# Substitutions in a minibinder against UDP-N-acetylenolpyruvoylglucosamine reductase

The target was UDP-N-acetylenolpyruvoylglucosamine reductase from Enterobacterales, an enzyme that helps make a precursor of the bacterial cell wall. Its sequence, possibly a single domain, was: MIINRIKGIEIHDEPDAWYLHVGAGENWHRLVKYTLQEGMPGLENLALIPGCVGSSPIQNIGAYGVELQRVCAYVDCVELATGKQVRLTAKECRFGYRDSIFKHEYQDRFAIVAVGLRLPKEWQPVLTYGDLTRLDPTTVTPQQVFDAVCHMRTTKLPDPKVNGNAGSFFKNPVVSAETANALLAQFPTAPHYPQTDGSVKLAAGWLIDQCQLKGTQIGGAAVHRQQALVLINEDNAKAKMWCNWHTM

The starting design was a helical minibinder of 94 residues: SSEELEELQEEFLEALDEDLEKAKEEAKGVPPGGILDHFFALMGFFMKVAKAIESQSPEFQERVYDRFRRAFKEAYGDPELELFEAIKDAYLNR

The two are predicted to dock like this:
């Protein structure tokens, strides 16, 4: 098996869209983050899909109402037997639900080396699935959609449509029914899992995401002091190391 | 020096007490339907502080955690204190 390590992102800025030429070896989620950071939204619903960019056309990756074919302009391939390069348009890839030409007549005969993406400059959010339906389409930002998708994928337990994040990066806490009910009274869609003893397991990732979304404006005095505390610890560590070197 | 570190630690705790008193006063003005939004904002502040003091001694860290514990209990109540402890344990242990 040939390991594709082709990297690179080339951006072509056109009046109506950004056209990206992306090497097949780039990480998919890293590409999603990069395009948002550079102000080129359109991939946010496809956040946290595992794998490289070159594998994305094979199953026409999709999540939360968006599939690759919505943004795919072309796929560059190399015929393994001859080394000949071929560019397929999005239509020629014959994208379908979890399907493409790469699962059929192109399988095992071609290697994907790059994917061309078209990201329209006039952004329109896709909010048709899950917790995204709660967002206001007139005020939502691409970053908010990205954060919501990442939240759902990291906190939602098995859902075949999400192709799920079955767990959390964190150990899921177990709390009393009273505490869970207080949470659910304000957040009825918060992930929760009643236990046989009457306690309730909560999704740690969801809880932590809520804390990070809302925690930006408190603590001015302590924030100022914590920076000084961090700096003095670093200086003390450096001073000790320097002193040890010179007294030896 | 250790004396300089202890002095900065006490100054930090004084600043923390000021911020936590302000947060407790703000909580009094929050309607019941928004109390958990305020809770999560204060938890976010806890996470920033916890990160900033991760290189400090366990004894100093616990002095900070005790201040947050009291603030969460006073601002909200026992269910929210339980939720604070649950989130704190999940966050600090991973």
């Amino acid at each position: 098996m040939i390991i594709n390590r082709i990297k690179g992102i080339e951006i072509h800025d056109e009046p109506d869209a950004w056209y990206l030429h992306v090497g097949a070896g780039e990480n998919w989620h890293r590409l999603v983050k990069y395009t948002l950071q550079e102000g080129m939204p359109g991939l946010e619903n496809l956040a946290l899909i595992p794998g490289c960019v070159g594998s994305s056309p094979i199953q026409n990756i999709g999540a939360y109402g968006v599939e690759l074919q919505r943004v795919c302009a072309y796929v560059d391939c190399v015929e393994l037997a001859t080394g000949k390069q071929v560019r397929l348009t999005a239509k020629e890839c014959r994208f379908g639900y979890r399907d493409s030409i790469f699962k059929h007549e192109y399988q095992d005969r071609f290697a994907i080396v790059a994917v061309g993406l078209r990201l329209p400059k006039e952004w329109q959010p896709v909010l048709t699935y899950g917790d995204l339906t709660r967002l206001d389409p007139t005020t939502v930002t691409p970053q908010q959609v990205f954060d919501a998708v990442c939240h759902m994928r990291t906190t939602k337990l098995p859902d075949p449509k999400v192709n799920g994040n079955a767990g959390s990066f964190f150990k899921n806490p177990v709390v009393s029914a009273e505490t869970a009910n207080a949470l659910l009274a304000q957040f009825p869609t918060a992930p929760h899992y009643p236990q046989t003893d009457g306690s309730v397991k909560l999704a740690a990732g969801w809880l932590i995401d809520q804390c990070q979304l809302k925690g930006t404006q408190i603590g001015g005095a302590a924030v100022h002091r914590q920076q000084a505390l961090v700096l003095i610890n670093e200086d003390n560590a450096k001073a000790k190391m320097w002193c040890n070197w010179h007294t030896m | 020096s250790s004396e300089e570190l202890e002095e900065l630690q006490e100054e930090f705790l004084e600043a923390l007490d000021e911020d936590l008193e302000k947060a407790k006063e703000e909580a009094k003005g929050v309607p019941p339907g928004g109390i958990l939004d305020h809770f999560f904002a204060l938890m976010g502040f806890f996470m920033k502080v916890a990160k900033a003091i991760e290189s400090q001694s366990p004894e100093f860290q616990e002095r900070v955690y005790d201040r947050f514990r009291r603030a969460f209990k006073e601002a909200y109540g026992d269910p929210e204190l339980e939720l604070f402890e649950a989130i704190k344990d999940a966050y600090l242990n991973r």

The site was a largely helical surface where nonpolar target residues such as Leu183, Phe187 and Leu207 lay alongside polar Gln186 and Lys214. Every structure was computed, and every effect reported here rests on a model's assessment of the interface, with nothing measured. Each step modified the parent sequence, meaning the best binder so far.

## 1. Met47Leu/Glu54Gln

Met47Leu/Glu54Gln probably tightened binding, according to the prediction. In binder helix 2, Met47 had touched target Ile208 and Cys211, while the shorter, branched leucine kept only Cys211. Loop position 54 had no stable contact before or after. The pose moved, and the contacts did not explain the gain. Both substitutions entered the parent sequence.

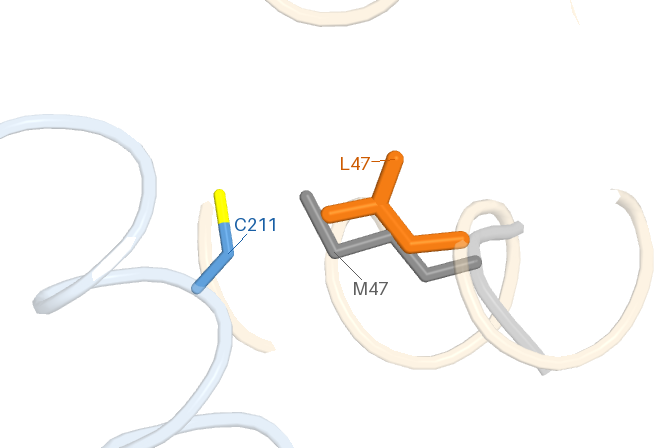
Met47Leu beside target Cys211, with the old side chain gray, the new one orange and the target blue. Throughout, dashed lines are the polar contacts of just the one model drawn; the description keeps to bonds found in a majority of the models.

## 2. Glu18Asp/Glu82Lys

For predicted binding, Glu18Asp/Glu82Lys was detrimental. Position 18 in helix 1 stayed clear of the target. Glu82 in helix 4 had hydrogen-bonded to target Ser176, including its backbone, and Thr179. Lysine cannot accept such bonds and only grazed Thr179, a likely cause of the decline. The binder shifted, its Pro79 also lost Thr179, and the pair was dropped.

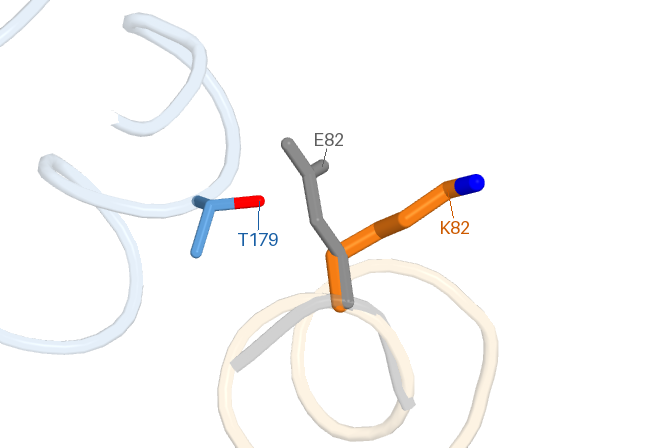
Glu82Lys near target Thr179.

## 3. Leu8Val/Glu80Leu

Following Leu8Val/Glu80Leu, the target was expected to be bound about as well as before. In a shifted pose, Val8 in helix 1 added target Ala228 and Leu229 to leucine's contact with Ile232. Position 80 in helix 4 lost a faint contact with target Ala182, and binder Pro79 and Glu82 packed less against target Thr179. Gains and losses may have cancelled, and the parent sequence stood.

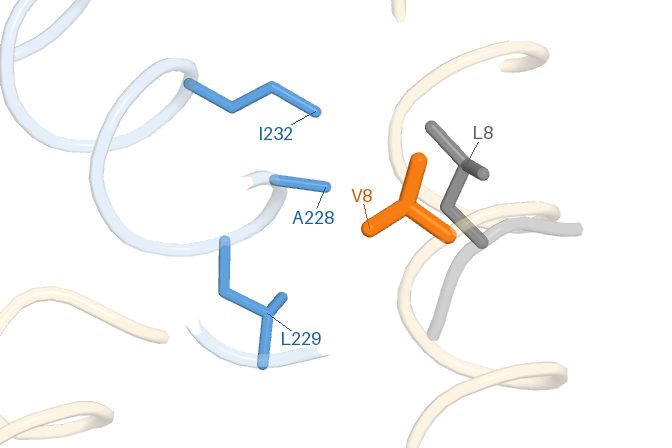
Leu8Val with target Ala228, Leu229 and Ile232.

## 4. Phe40Ser/Leu83Tyr/Tyr91Leu

Phe40Ser/Leu83Tyr/Tyr91Leu probably left the modelled binder holding the target far less tightly. No reliable placement emerged. Phe40 in helix 2 had lain against target Leu183, Phe187, Leu207, Gln210, Cys211 and Lys214, a broad patch that a small, polar serine could hardly cover. That was a plausible cause, but helix 4 changed too, where Leu83 had touched target Thr179 and Leu207, and Tyr91 target Ile208. The variant was discarded.

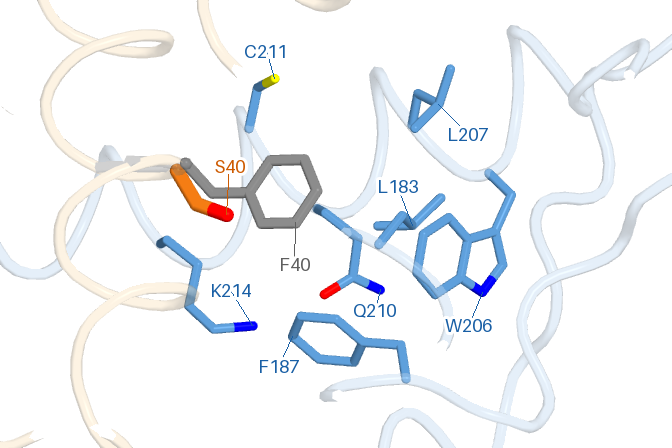
Phe40Ser overlaid on the earlier pose, among target Leu183, Phe187, Leu207 and their neighbours.

## 5. Ala41Ser/Ala90Met

As far as computed binding went, Ala41Ser/Ala90Met was beneficial. Ser41 in helix 2 kept alanine's contacts with target Lys214 and Ile218 and added a hydrogen bond to the Lys214 backbone. In helix 4, Ala90 had scarcely reached the target, whereas the long, flexible methionine settled against its Phe170, Pro173, Ala204 and Ile208, apparently filling nonpolar space. The pose adjusted, bringing binder Lys51 to the backbone of target Leu157. Either substitution could have helped, and both were kept.

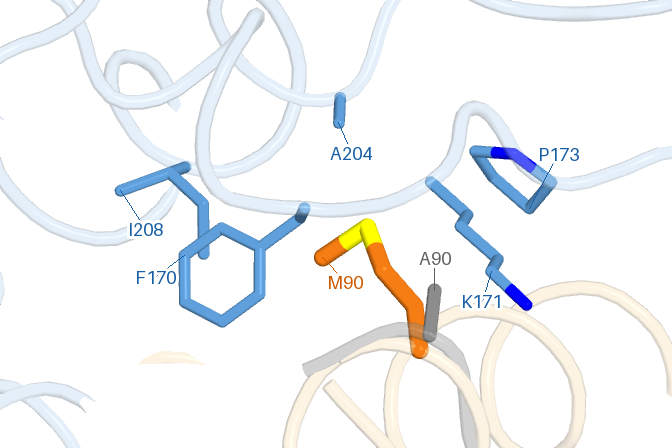
Ala90Met among target Phe170, Lys171, Pro173, Ala204 and Ile208.

## 6. Phe40Tyr/Ser41Gly/Met43Ile

After Phe40Tyr/Ser41Gly/Met43Ile, predicted binding was far worse than for the parent sequence. The model could not place this helix 2 variant with confidence. Tyrosine may have pushed a hydroxyl into the largely nonpolar patch around Phe40, glycine removed a hydrogen-bonding side chain and tends to loosen helices, and isoleucine reshaped the residue touching target Cys211. These effects could not be separated, and none of the three was retained.

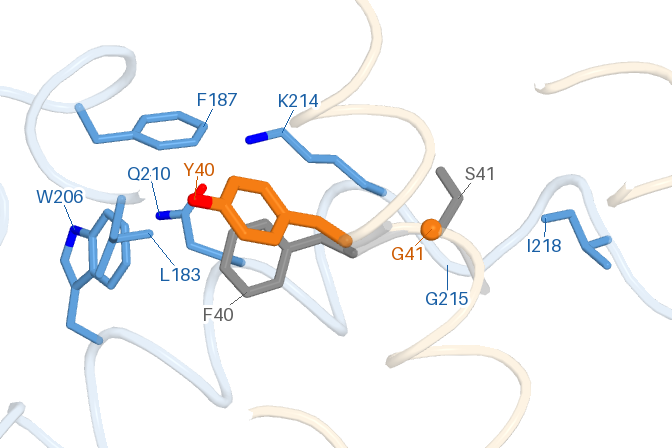
Phe40Tyr and Ser41Gly overlaid on the earlier pose, near target Phe187, Trp206, Lys214 and Ile218.

## 7. Ser41Glu/Arg94Tyr

Ser41Glu/Arg94Tyr probably left binding about as tight, by the model's estimate. Glu41 still touched target Lys214 and Ile218 but lacked serine's hydrogen bond. At the binder's C-terminus, Tyr94 exchanged arginine's bond to the target Lys156 backbone for packing against Pro158 and Phe169, while keeping Phe170. Added packing may have offset the lost bonds. The parent sequence was unchanged.

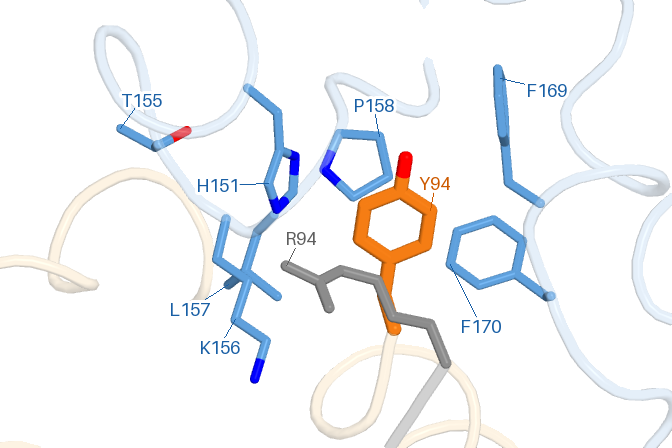
Arg94Tyr near target Lys156, Pro158, Phe169 and Phe170.

## 8. Glu4Arg/Lys48Gly

In terms of predicted affinity, Glu4Arg/Lys48Gly was neutral. Position 4 in helix 1 had no lasting contact with either charge, and Lys48 in helix 2 had only brushed target Val223, so there seemed little to lose. A new salt bridge from binder Asp19 to target Arg225 came with small packing losses elsewhere. Neither substitution was adopted.

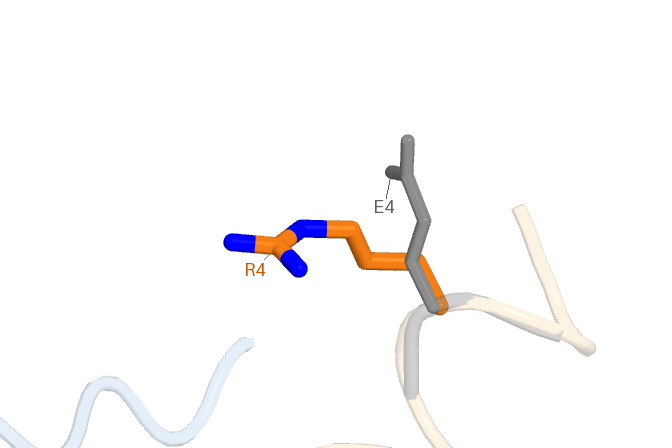
Glu4Arg, with no target residue close enough to be drawn.

## 9. Glu82Thr/Tyr91Leu

With Glu82Thr/Tyr91Leu, the target was predicted to be bound far less well. Threonine, apparently too short, lost glutamate's hydrogen bonds to target Ser176 and Thr179. Tyr91 by now lay along target Leu157, Pro158, Pro160 and Phe170, hydrogen-bonding to the Pro158 backbone. Leucine reached Ile208 but lost that bond and both prolines, and in the shifted pose binder Gln54 lost its hold on target Leu157. Two polar attachments of helix 4 went at once, and the pair was rejected.

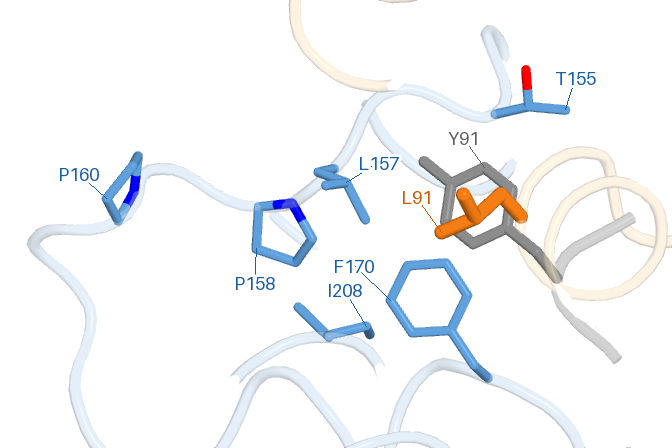
Tyr91Leu with target Leu157, Pro158, Pro160, Phe170 and Ile208.

## 10. Glu18Arg/Phe45His

Glu18Arg/Phe45His most likely left modelled binding about the same. Arg18 replaced a salt bridge to target Arg225 with a nearby like charge, but binder Glu11 took up a bridge to that arginine, perhaps compensating. His45 in helix 2 kept target Gly219 and traded Ile218 for Thr216. The parent sequence stayed.

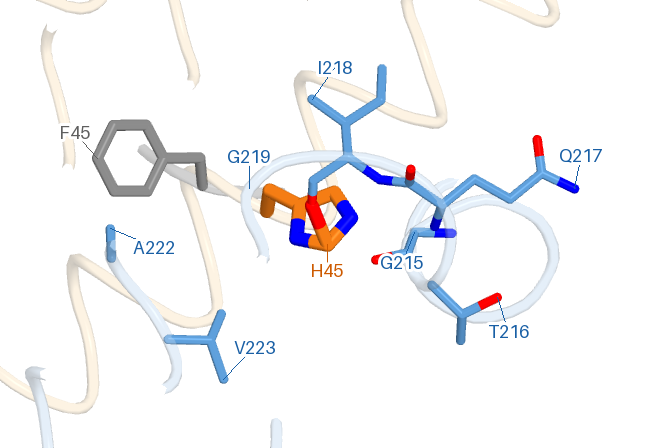
Phe45His beside target Thr216, Ile218 and Gly219.

## 11. Glu26Asp/Leu92Ala

As for computed binding, Glu26Asp/Leu92Ala was unfavorable. Asp26 in helix 1 lost only a marginal contact with target Ile218. Ala92 in helix 4 no longer reached target Leu157 as leucine had, and binder Lys51 and Gln54 both lost hydrogen bonds to that residue's backbone. Leu92 may have helped hold this target loop against the binder. The variant was set aside.

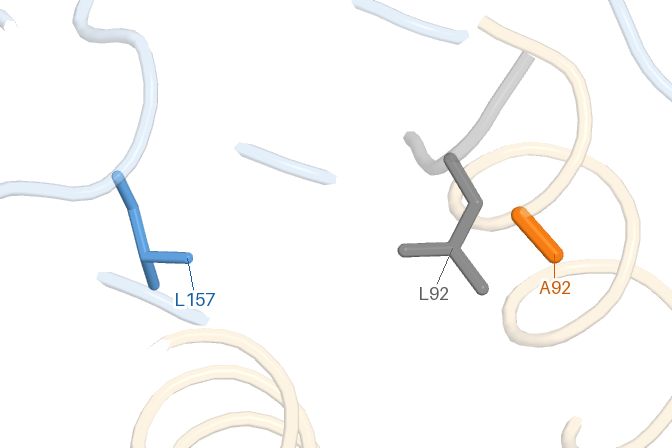
Leu92Ala beside target Leu157.

## 12. Glu11Lys/Phe12Ala/Ala23Asp

Following Glu11Lys/Phe12Ala/Ala23Asp, the target was predicted to be bound better than by the parent sequence. All three lay in helix 1. Position 11 gave up a slight contact with target Arg225, and position 12 its packing against target Trp245. Position 23 went from touching target Ile218 to forming a salt bridge with Arg225, which binder Asp19 and Ser41 also engaged in the new pose. This cluster offered a plausible explanation, though no substitution was tested alone. All three were carried forward.

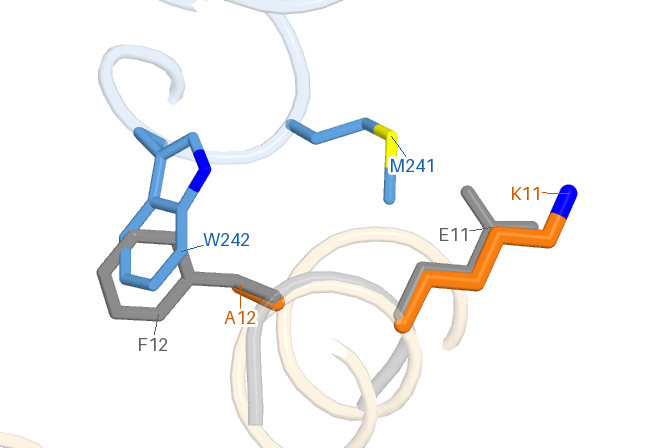
Phe12Ala and Glu11Lys with target Met241 and Trp242.

## 13. Ala50Trp/Tyr91Phe

Ala50Trp/Tyr91Phe probably weakened binding, as modelled. Ala50 in helix 2 had skimmed target Leu157, and tryptophan found no stable contact despite its size. Phe91 kept target Leu157 and Phe170 and gained Ile208 but, lacking a hydroxyl, lost Pro158 and its backbone hydrogen bond. The pose moved, and binder Leu47, Lys51 and Gln54 lost contacts with the same loop. The hydroxyl may have mattered, though Trp50 could also have disturbed the fit. Neither was kept.

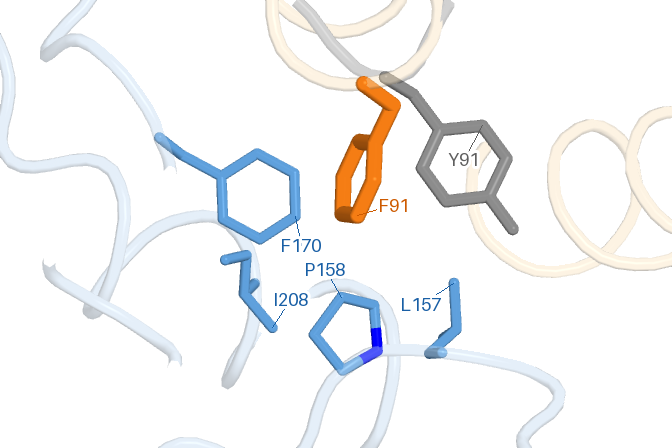
Tyr91Phe with target Leu157, Pro158, Phe170 and Ile208.

## 14. Leu8Met/Ala86Phe/Arg94Asn

For expected binding, Leu8Met/Ala86Phe/Arg94Asn was strongly detrimental. Met8 gained contacts with target Glu234 and Asp235, and position 94 remained at the fringe. In helix 4, Phe86 pressed on target Pro173 and Val175, which alanine had only grazed, while binder Glu82 lost its packing against target Ser176 and Thr179. The ring may have crowded its neighbour, but the contacts did not account for so large a drop. The variant was discarded.

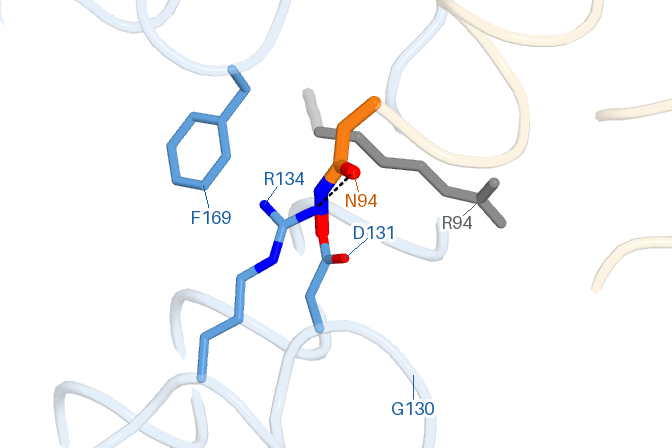
Arg94Asn near target Gly130, Asp131, Arg134 and Phe169.

## 15. Ala50Gly/Glu59Phe

After Ala50Gly/Glu59Phe, predicted binding was worse than the parent sequence's. Glu59 in helix 3 had touched target Ala63 and hydrogen-bonded to the backbone of Tyr64 and Gly65. Phenylalanine cannot accept those bonds and made no lasting contact. Gly50 lost a faint contact with target Leu157 and may have loosened helix 2, and the shifted binder again shed contacts along that loop. The pair was dropped.

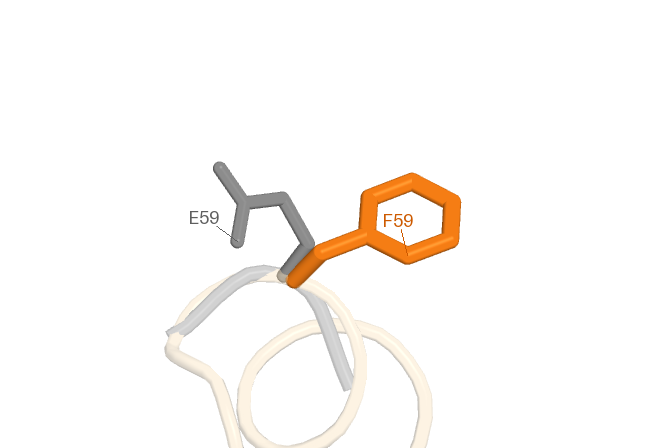
Glu59Phe, with no target residue within drawing range.

## What the target appeared to want

The best design came from step 12 and carried Glu11Lys/Phe12Ala/Ala23Asp/Ala41Ser/Met47Leu/Glu54Gln/Ala90Met. Its interface was confidently modelled, and it was predicted to bind far better than the starting design: SSEELEELQEKALEALDEDLEKDKEEAKGVPPGGILDHFFSLMGFFLKVAKAIQSQSPEFQERVYDRFRRAFKEAYGDPELELFEAIKDMYLNR

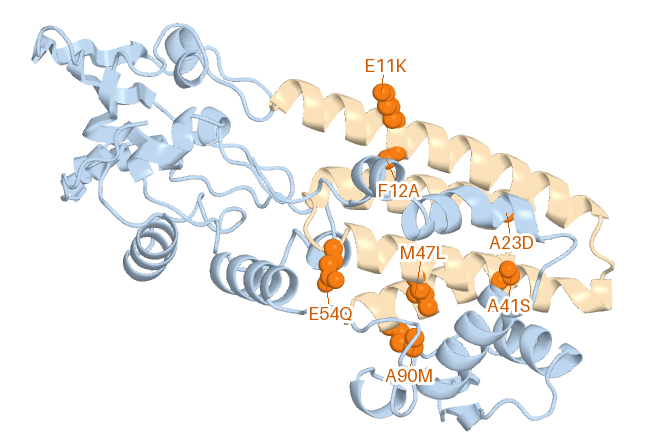
The final complex, with the target pale blue, the binder pale orange and the side chains that differ from the start as orange spheres.

The predictions favored a nonpolar core: binder Phe40 on the target patch around Leu183, Phe187 and Leu207, and Met90 reaching target Phe170, Pro173, Ala204 and Ile208. Around it, they favored acidic side chains with specific partners: Glu82 at target Ser176 and Thr179, Glu59 at the target Tyr64 and Gly65 backbone, and Asp23 at target Arg225. Binder Asp37 also paired with target Lys214, though it was never varied. The target loop from Leu157 to Pro160 appeared to suit both packing and backbone hydrogen bonds, supplied by binder Lys51, Gln54, Tyr91 and Leu92.

Since substitutions always came in groups, these preferences remained inferences. The predictions disfavored variants that replaced Phe40, Glu59, Glu82 or Tyr91, shortened Leu92, put a bulky ring at 86, or changed Ala50 to tryptophan or glycine. Extra contacts at the edges did not reliably make up for disturbing these positions.